Designing an antibody Fv against a DUF4102 domain-containing protein

The target was a DUF4102 domain-containing protein from Pseudomonadota: MPLKDVEIKAAKPGAKPLRMFDGGGMYLEVMPDEAKYWRLKYRYAGKEKRLAFGVYPEVSLKAARELRDKARELLRQGVDPGEHRKTVKTA

The starting Fv, numbered sequentially along each chain: VH: QVQLVQSGAEVKKPGASVKVSCKASGYTFTNYDIHWVRQAPGQGLEWMGYIDPKDGDTKYNEKFRGKATMTSDTSASTAYMELSSLRSDDTAVYYCARASRTLIGFAYWGQGTTVTVSS VL: DIVMTQSPSTLSASVGDRVTITCKASQDIGDFLAWYQQKPGKAPKLLISDDNKLQSGVPSRFSGSGSGTEFTLTISSLQPDDFATYFCQQDWETPYTFGQGTKLEIK

Computed backbone of the complex, before any changes:
């Protein structure tokens, strides 16, 4: 079930991280210190991998969805989005 | 064309050990983890763990830590699982499995190896 | 560990019937769920990945739906080849866990 901004803003952390799923492998991880991180869980070459998209609200729900969709397009093309991002940064 | 071919059925006595093999073909062996899943007679499926053949790294379901030891031989494209100190409740079919490239779940399975433990 | 509970445990149906199998997770797993078919003496066969993605060669009469904690596998028009045991599996976190199975029998 896709997230709404009102749910994100209303989220309160507990003693453990809370995870709020948006679909396509993307979720928001709400930490006990109230920090909120966008993350993508995906598989590449059969391995489970995770990719950080940044911190809410600096990265908006819309921007996070765009990053997810770009990463998933790379996956369809046979490219590891995590390795792709590293290659772009080190170039 | 991905194939996982397992070693044959084994009958063992309590206290013995057994080593099940899983030979992979049709892909680059070191690129994918090999998972192990057991199925006791008439029962469901239990994930036991995996090995990464590239570096030998393993992850075990804690239920099977100390019971199962997972290894691999990259030159033979073969993964192994050794079960130690066998008990009658270790009687099961043991499968090796591999995930698909980008989707969840185990797309490729060995034919299973029946291990029977009886006195 | 995430507990996966299937219902019903056994389902009797006739060729041509529409059948639905339910899988419940003990916690939110997003859409990280797979469905398998298993026939006696054979390894499980992956049917559906990532909620509703059919594996190659799986007939379109199979479909998956749901997210979070409740998921369904539907066979829209049961065929003789579909009599088997079905399992769900969560892939959100280790240890990966399976439902106890649903045996689909001919009526």
């Amino acid at each position: 079930m896709p997230l709404k901004d009102v749910e994100i803003k209303a989220a309160k952390p507990g003693a453990k991280p809370l995870r709020m799923f948006d679909g396509g492998g993307m979720y928001l991880e709400v930490m006990p210190d109230e920090a909120k991180y966008w993350r993508l869980k995906y598989r590449y070459a059969g391995k489970e991998k995770r990719l950080a998209f940044g911190v809410y609200p600096e990265v908006s729900l819309k921007a996070a969805r765009e990053l997810r969709d770009k990463a998933r397009e790379l996956l369809r093309q046979g490219v590891d989005p995590g390795e792709h991002r590293k290659t772009v940064k080190t170039a | 064309q991905v194939q996982l071919v397992q070693s044959g059925a084994e009958v063992k006595k309590p206290g013995a050990s057994v080593k099940v093999s899983c030979k992979a073909s049709g892909y680059t062996f070191t690129n994918y983890d090999i998972h192990w899943v057991r199925q006791a007679p008439g029962q469901g499926l239990e994930w036991m763990g995996y090995i990464d053949p590239k570096d030998g790294d393993t992850k075990y379901n804690e239920k099977f830590r100390g019971k199962a030891t997972m290894t691999s031989d990259t030159s033979a494209s073969t993964a192994y699982m050794e079960l130690s100190s066998l008990r009658s409740d270790d009687t099961a079919v043991y499968y090796c499995a591999r995930a698909s490239r980008t989707l969840i779940g185990f797309a490729y399975w060995g034919q299973g190896t029946t291990v029977t433990v009886s006195s | 560990d995430i507990v996966m509970t299937q219902s019903p445990s056994t389902l009797s149906a006739s060729v041509g019937d529409r059948v639905t199998i339910t899988c419940k997770a003990s916690q939110d797993i997003g859409d990280f769920l797979a469905w398998y078919q298993q026939k006696p003496g054979k390894a499980p066969k992956l049917l559906i990945s990532d909620d509703n993605k059919l594996q190659s060669g799986v007939p379109s009469r199979f479909s998956g739906s749901g997210s979070g904690t409740e998921f369904t596998l539907t066979i829209s028009s049961l065929q003789p080849d579909d009599f088997a045991t079905y399992f769900c599996q969560q892939d959100w976190e280790t240890p990966y866990t399976f439902g106890q199975g649903t045996k689909l029998e001919i009526k």

All structures and binding outcomes here were computed, and none was measured at the bench.

In the mutant with heavy-chain Arg101→Trp + heavy-chain Ile104→Arg + light-chain Asp91→Tyr, the predicted interaction was greatly weakened. In the parent, Asp91 formed a salt bridge with target Arg43, and Arg101 made backbone-to-backbone hydrogen bonds with target Ala45 and Gly46. Losing the acid may have hurt, but the mutant had no reliable pose to inspect.

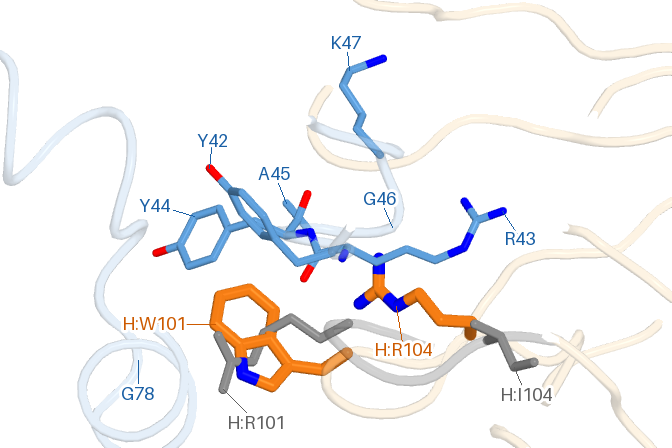
Heavy-chain Arg101→Trp + Ile104→Arg laid onto the parent's pose near target Arg43, Ala45 and Gly46, with old side chains gray, new ones orange and target residues blue. Throughout, dashed lines are the polar contacts of just the one model drawn; a bond that most other predictions lack is treated as absent in the text.

According to the model, heavy-chain Leu103→Glu + light-chain Phe32→Met + light-chain Asp91→Asn likely diminished binding severely. The complex could not be placed with confidence. Asparagine kept the size of Asp91 without its charge, while methionine removed a ring that had rested against target Phe21, Gly25 and Lys41. Either loss could have mattered.

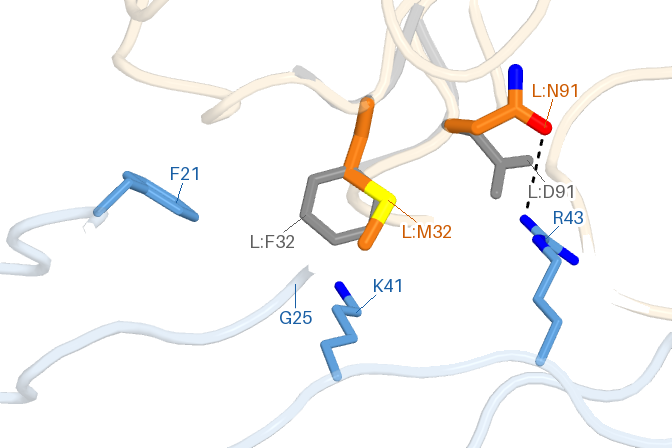
Light-chain Phe32→Met + Asp91→Asn with target Phe21, Gly25, Lys41 and Arg43.

Once light-chain Gly30→Met + Asp31→Leu + Tyr96→Phe were made, the binder was expected to grip far more loosely than the parent. Gly30 and Asp31 had only grazed the target, whereas Tyr96 had hydrogen-bonded to target Arg43 and Glu48. Its missing hydroxyl was a plausible cause, although no trustworthy pose emerged.

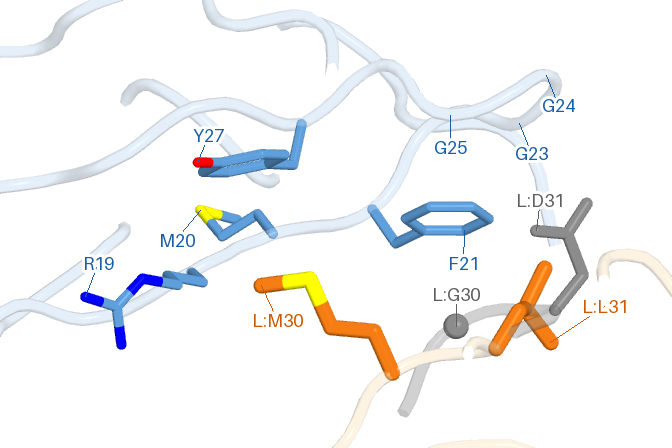
Light-chain Gly30→Met + Asp31→Leu near target Phe21, Gly23, Gly24 and Gly25.

Heavy-chain Arg101→Tyr + heavy-chain Ile104→Val + light-chain Asp91→Glu, when placed in the parent, shifted predicted binding unfavorably. Glutamate preserved the charge facing target Arg43 but added a carbon, which may have spoiled the fit. An uncertain pose and two accompanying replacements left that question open.

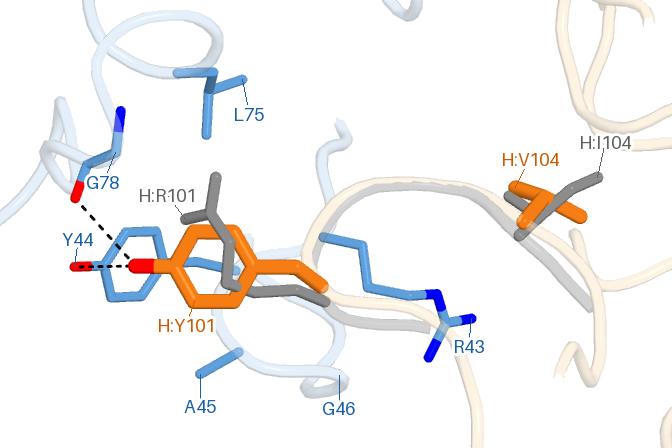
Heavy-chain Arg101→Tyr + Ile104→Val near target Arg43, Tyr44, Ala45 and Gly46.

Carrying heavy-chain Arg101→Ile + light-chain Asp91→Lys + light-chain Tyr96→Gln, the binder was predicted to bind far worse than the parent. Both polar partners of target Arg43 changed, and one became positively charged. Repulsion was a reasonable inference, though the model settled on no dependable arrangement.

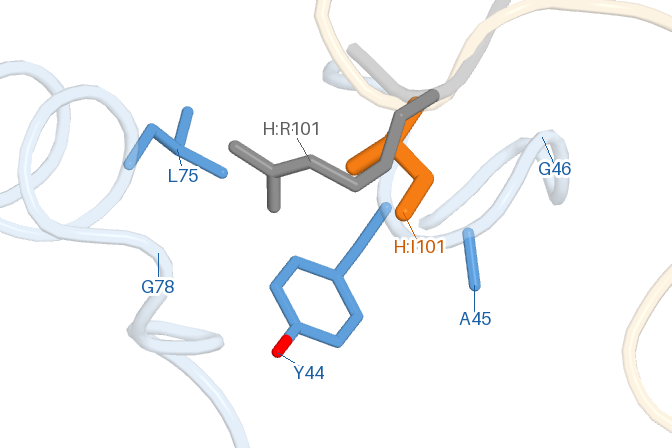
Heavy-chain Arg101→Ile laid onto the parent's pose, with target Tyr44, Ala45 and Gly46.

The sequence containing heavy-chain Tyr32→Met + heavy-chain Asp33→Tyr + light-chain Tyr96→Glu bound more loosely in the prediction. Met32 still lay against target Ala45 and Gly46, but Tyr33 traded a salt bridge with target Lys47 for packing. Glu96 merely brushed target Arg43, losing the tyrosine's hydrogen bonds, perhaps because it was too short or was repelled by target Glu48. The starting design remained the parent.

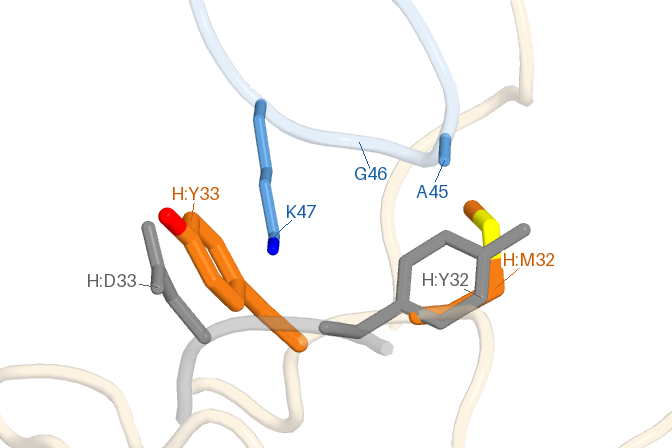
Heavy-chain Tyr32→Met + Asp33→Tyr with target Ala45, Gly46 and Lys47.

In the mutant with heavy-chain Asp33→Asn + heavy-chain Arg101→His + light-chain Asp31→Ile, the modelled interaction was strengthened. His101 kept the backbone pairing with target Ala45 and Gly46, packed against target Tyr44 and Ala45, and added a hydrogen bond to the Ala45 backbone. Ile31 settled onto target Gly24 and Gly25, which the aspartate had only skimmed. Glycines leave the backbone exposed, a surface that may suit a nonpolar side chain.

Heavy-chain Asn33 packed against target Lys47 without the salt bridge, so that bridge appeared dispensable. Elsewhere, heavy-chain Ser100 gained a backbone hydrogen bond with target Gly46 and light-chain Asp91 gained a salt bridge with target Lys41, although heavy-chain Lys54 approached the like-charged target Lys47. No single replacement could be credited, and all three went into the new parent.

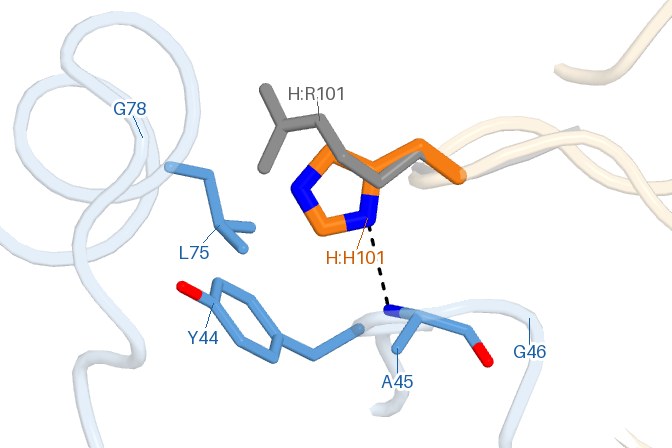
Heavy-chain Arg101→His with target Tyr44, Ala45 and Gly46.

From what the model said, heavy-chain Asn31→Tyr + light-chain Asp91→Trp + light-chain Tyr96→Gln likely reduced binding sharply. The Fv adopted a different pose, with Trp91 and Gln96 against target Gln77 and Tyr31 against target Ala45. Removing the polar partners of target Lys41, Arg43 and Glu48 may have released the original orientation.

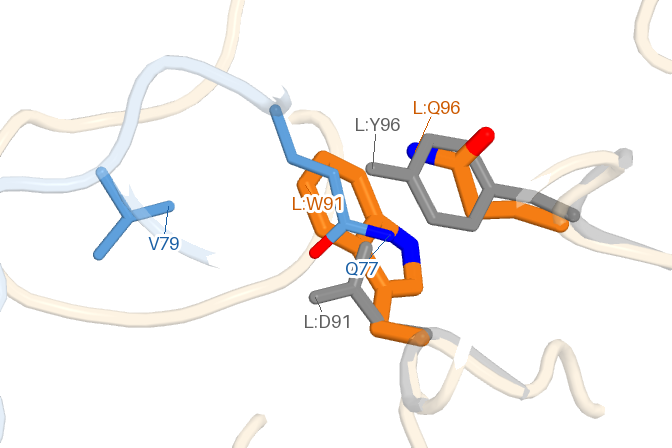
Light-chain Asp91→Trp + Tyr96→Gln near target Gln77 and Val79, with the parent laid onto the new pose.

With heavy-chain Asn31→Ser + heavy-chain Thr102→Ser + light-chain Asp91→Arg in place, the expected grip was much looser than the parent's. No pose was convincing. The two heavy-chain residues had made only marginal contact, so suspicion fell on putting arginine where an acid had paired with target Lys41 and Arg43.

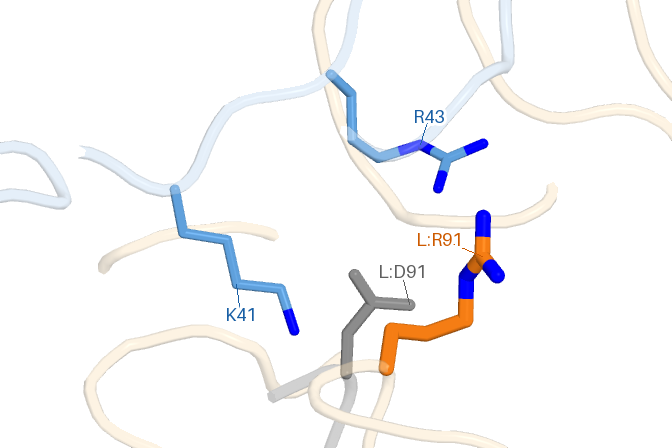
Light-chain Asp91→Arg with target Lys41 and Arg43.

Introducing heavy-chain His101→Leu + heavy-chain Thr102→Trp + light-chain Asp91→Gln shifted computed binding strongly for the worse. Leucine could not supply histidine's side-chain hydrogen bond to target Ala45, glutamine could not form salt bridges, and tryptophan added considerable bulk. The geometry was too uncertain to show which mattered.

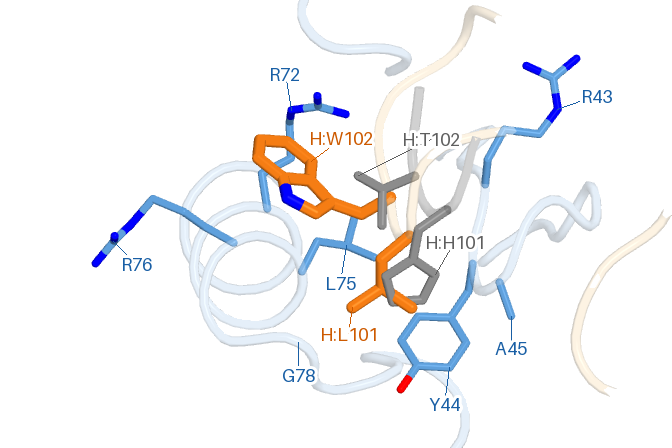
Heavy-chain His101→Leu + Thr102→Trp near target Arg43, Tyr44, Ala45 and Leu75.

Carrying light-chain Gly30→Glu + Phe32→Leu + Asp91→Glu, the binder bound far worse than the parent in the model. Glu91 still paired with target Arg43 but no longer with Lys41, Leu32 made no lasting contact, and Glu30 stayed peripheral. Light-chain Asp28, Ile31 and Trp92 also lost their packing against target Phe21, Gly24 and Arg19, respectively. Keeping the charge was not enough here, and the Phe32 ring may have helped seat this whole patch.

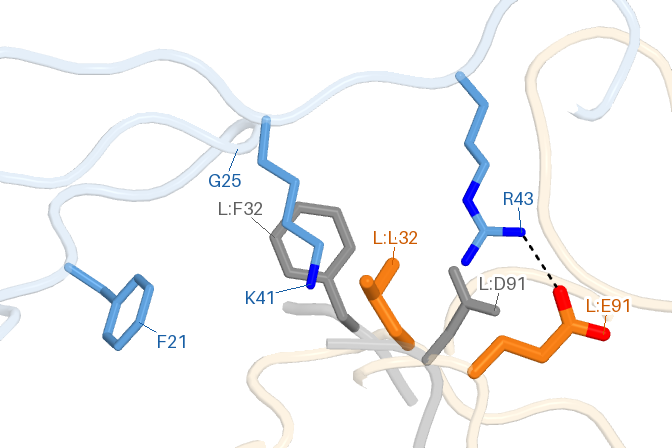
Light-chain Asp91→Glu + Phe32→Leu with target Phe21, Gly25, Lys41 and Arg43.

The sequence containing heavy-chain Asn31→Gly + heavy-chain Leu103→Met + light-chain Phe32→Asp was predicted to bind more loosely. Both heavy-chain positions remained at the fringe. Asp32 gained a salt bridge with target Lys41 but gave up the ring's contacts with target Phe21 and Gly25, and light-chain Ile31 came off target Gly24. Aromatic packing seemed worth more here than another charge pair.

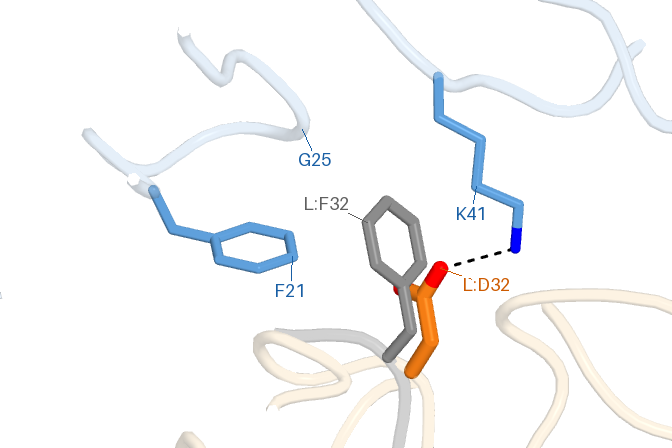
Light-chain Phe32→Asp with target Phe21, Gly25 and Lys41.

In the mutant with heavy-chain Asn31→Ser + heavy-chain Leu103→Glu + light-chain Ile29→Val, the predicted interaction was strengthened. All three positions hardly met the target before or after, so their own contacts did not explain the gain. Light-chain Gln27 and the backbone of light-chain Asp28 gained hydrogen bonds to target Arg19, possibly through a small loop adjustment. Meanwhile, light-chain Asp91 lost its salt bridge with target Lys41, and light-chain Trp92 lost a backbone hydrogen bond to target Arg50.

This mutant became the parent. Both of its heavy-chain replacements had appeared earlier in losing combinations, a reminder that a poor mutant can contain acceptable changes.

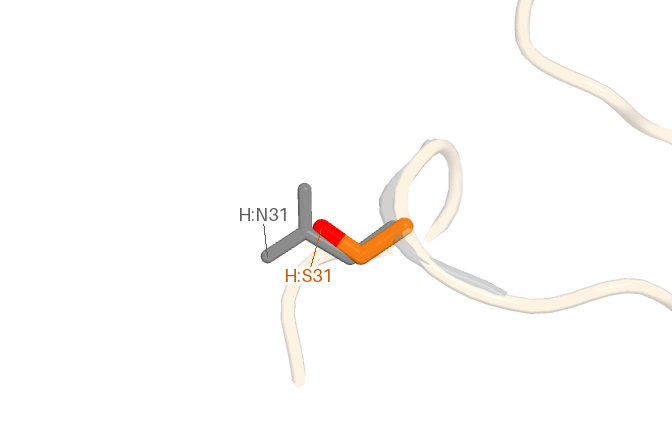
Heavy-chain Asn31→Ser, with no target residue near enough to draw.

By the model's account, heavy-chain Tyr32→Ser + heavy-chain His101→Ile + light-chain Tyr96→Val likely diminished binding greatly. It removed two rings that had flanked target Ala45, along with the hydroxyl that engaged target Arg43 and Glu48. Those losses may have added up, but no credible pose was available to check.

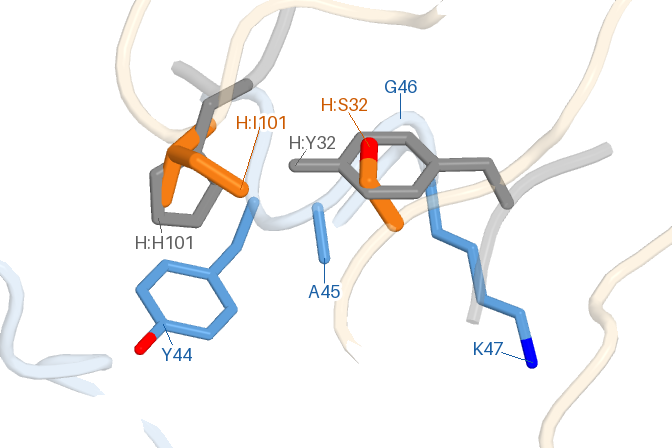
Heavy-chain His101→Ile + Tyr32→Ser with target Tyr44, Ala45, Gly46 and Lys47.

Once heavy-chain Thr30→Trp + Tyr32→Met + Glu103→Tyr were made, the binder was expected to hold far more loosely than the parent. Trp30 found no stable contact, Met32 retained the packing against target Ala45 and Gly46, and Tyr103 only grazed target Arg43. Hydrogen bonds disappeared elsewhere, from heavy-chain Ser100 to target Gly46 and from light-chain Gln27 and Asp28 to target Arg19, suggesting an indirect effect on how the Fv sat. The parent was kept.

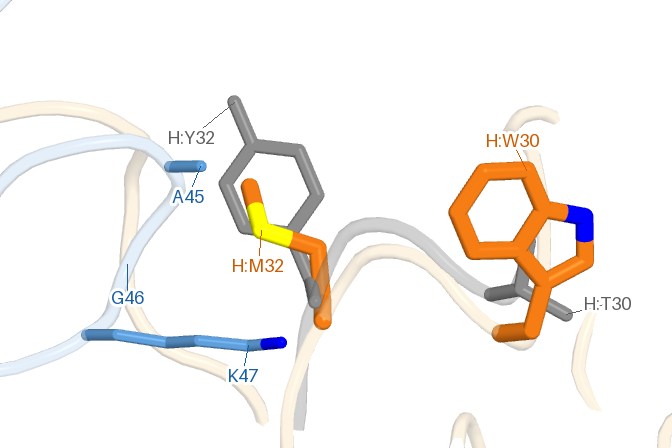
Heavy-chain Tyr32→Met + Thr30→Trp with target Ala45, Gly46 and Lys47.

The best design combined heavy-chain Asn31→Ser + Asp33→Asn + Arg101→His + Leu103→Glu with light-chain Ile29→Val + Asp31→Ile. It had a confidently modelled interface and was predicted to bind far better than the start.

Its sequence: VH: QVQLVQSGAEVKKPGASVKVSCKASGYTFTSYNIHWVRQAPGQGLEWMGYIDPKDGDTKYNEKFRGKATMTSDTSASTAYMELSSLRSDDTAVYYCARASHTEIGFAYWGQGTTVTVSS VL: DIVMTQSPSTLSASVGDRVTITCKASQDVGIFLAWYQQKPGKAPKLLISDDNKLQSGVPSRFSGSGSGTEFTLTISSLQPDDFATYFCQQDWETPYTFGQGTKLEIK

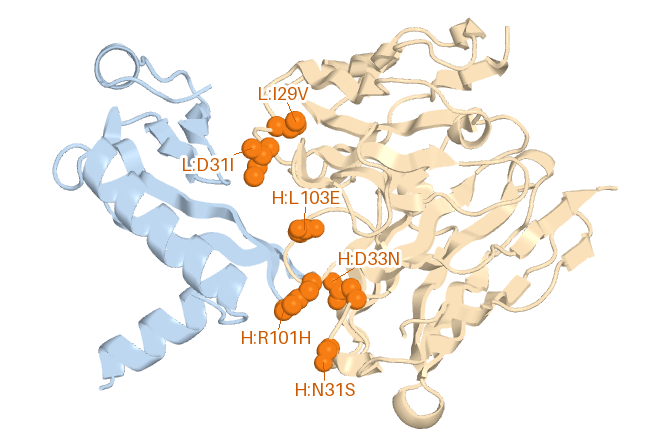
The final complex, with the target pale blue, the binder pale orange and side chains that differ from the start shown as orange spheres.

On the light chain, the predictions favored a short acid at 91 facing target Arg43, a tyrosine at 96 reaching target Arg43 and Glu48, an aromatic ring at 32 against target Phe21, and a nonpolar side chain at 31 over target Gly24 and Gly25. Light-chain Trp92 packed broadly against target Arg19, Phe21, Tyr27 and Lys41, but was never varied. On the heavy chain, they favored Tyr32 and His101 around target Ala45, backbone pairing from Ser100 and His101, and Asn33 beside target Lys47, whose charge was met by the unchanged heavy-chain Asp52.

Every mutant that replaced light-chain Asp91, Tyr96 or Phe32, or heavy-chain Tyr32, lost predicted binding, even when the swap was conservative. Because replacements always came in groups, individual blame remained an inference, but the predictions favored leaving those four residues alone and adjusting the positions around them.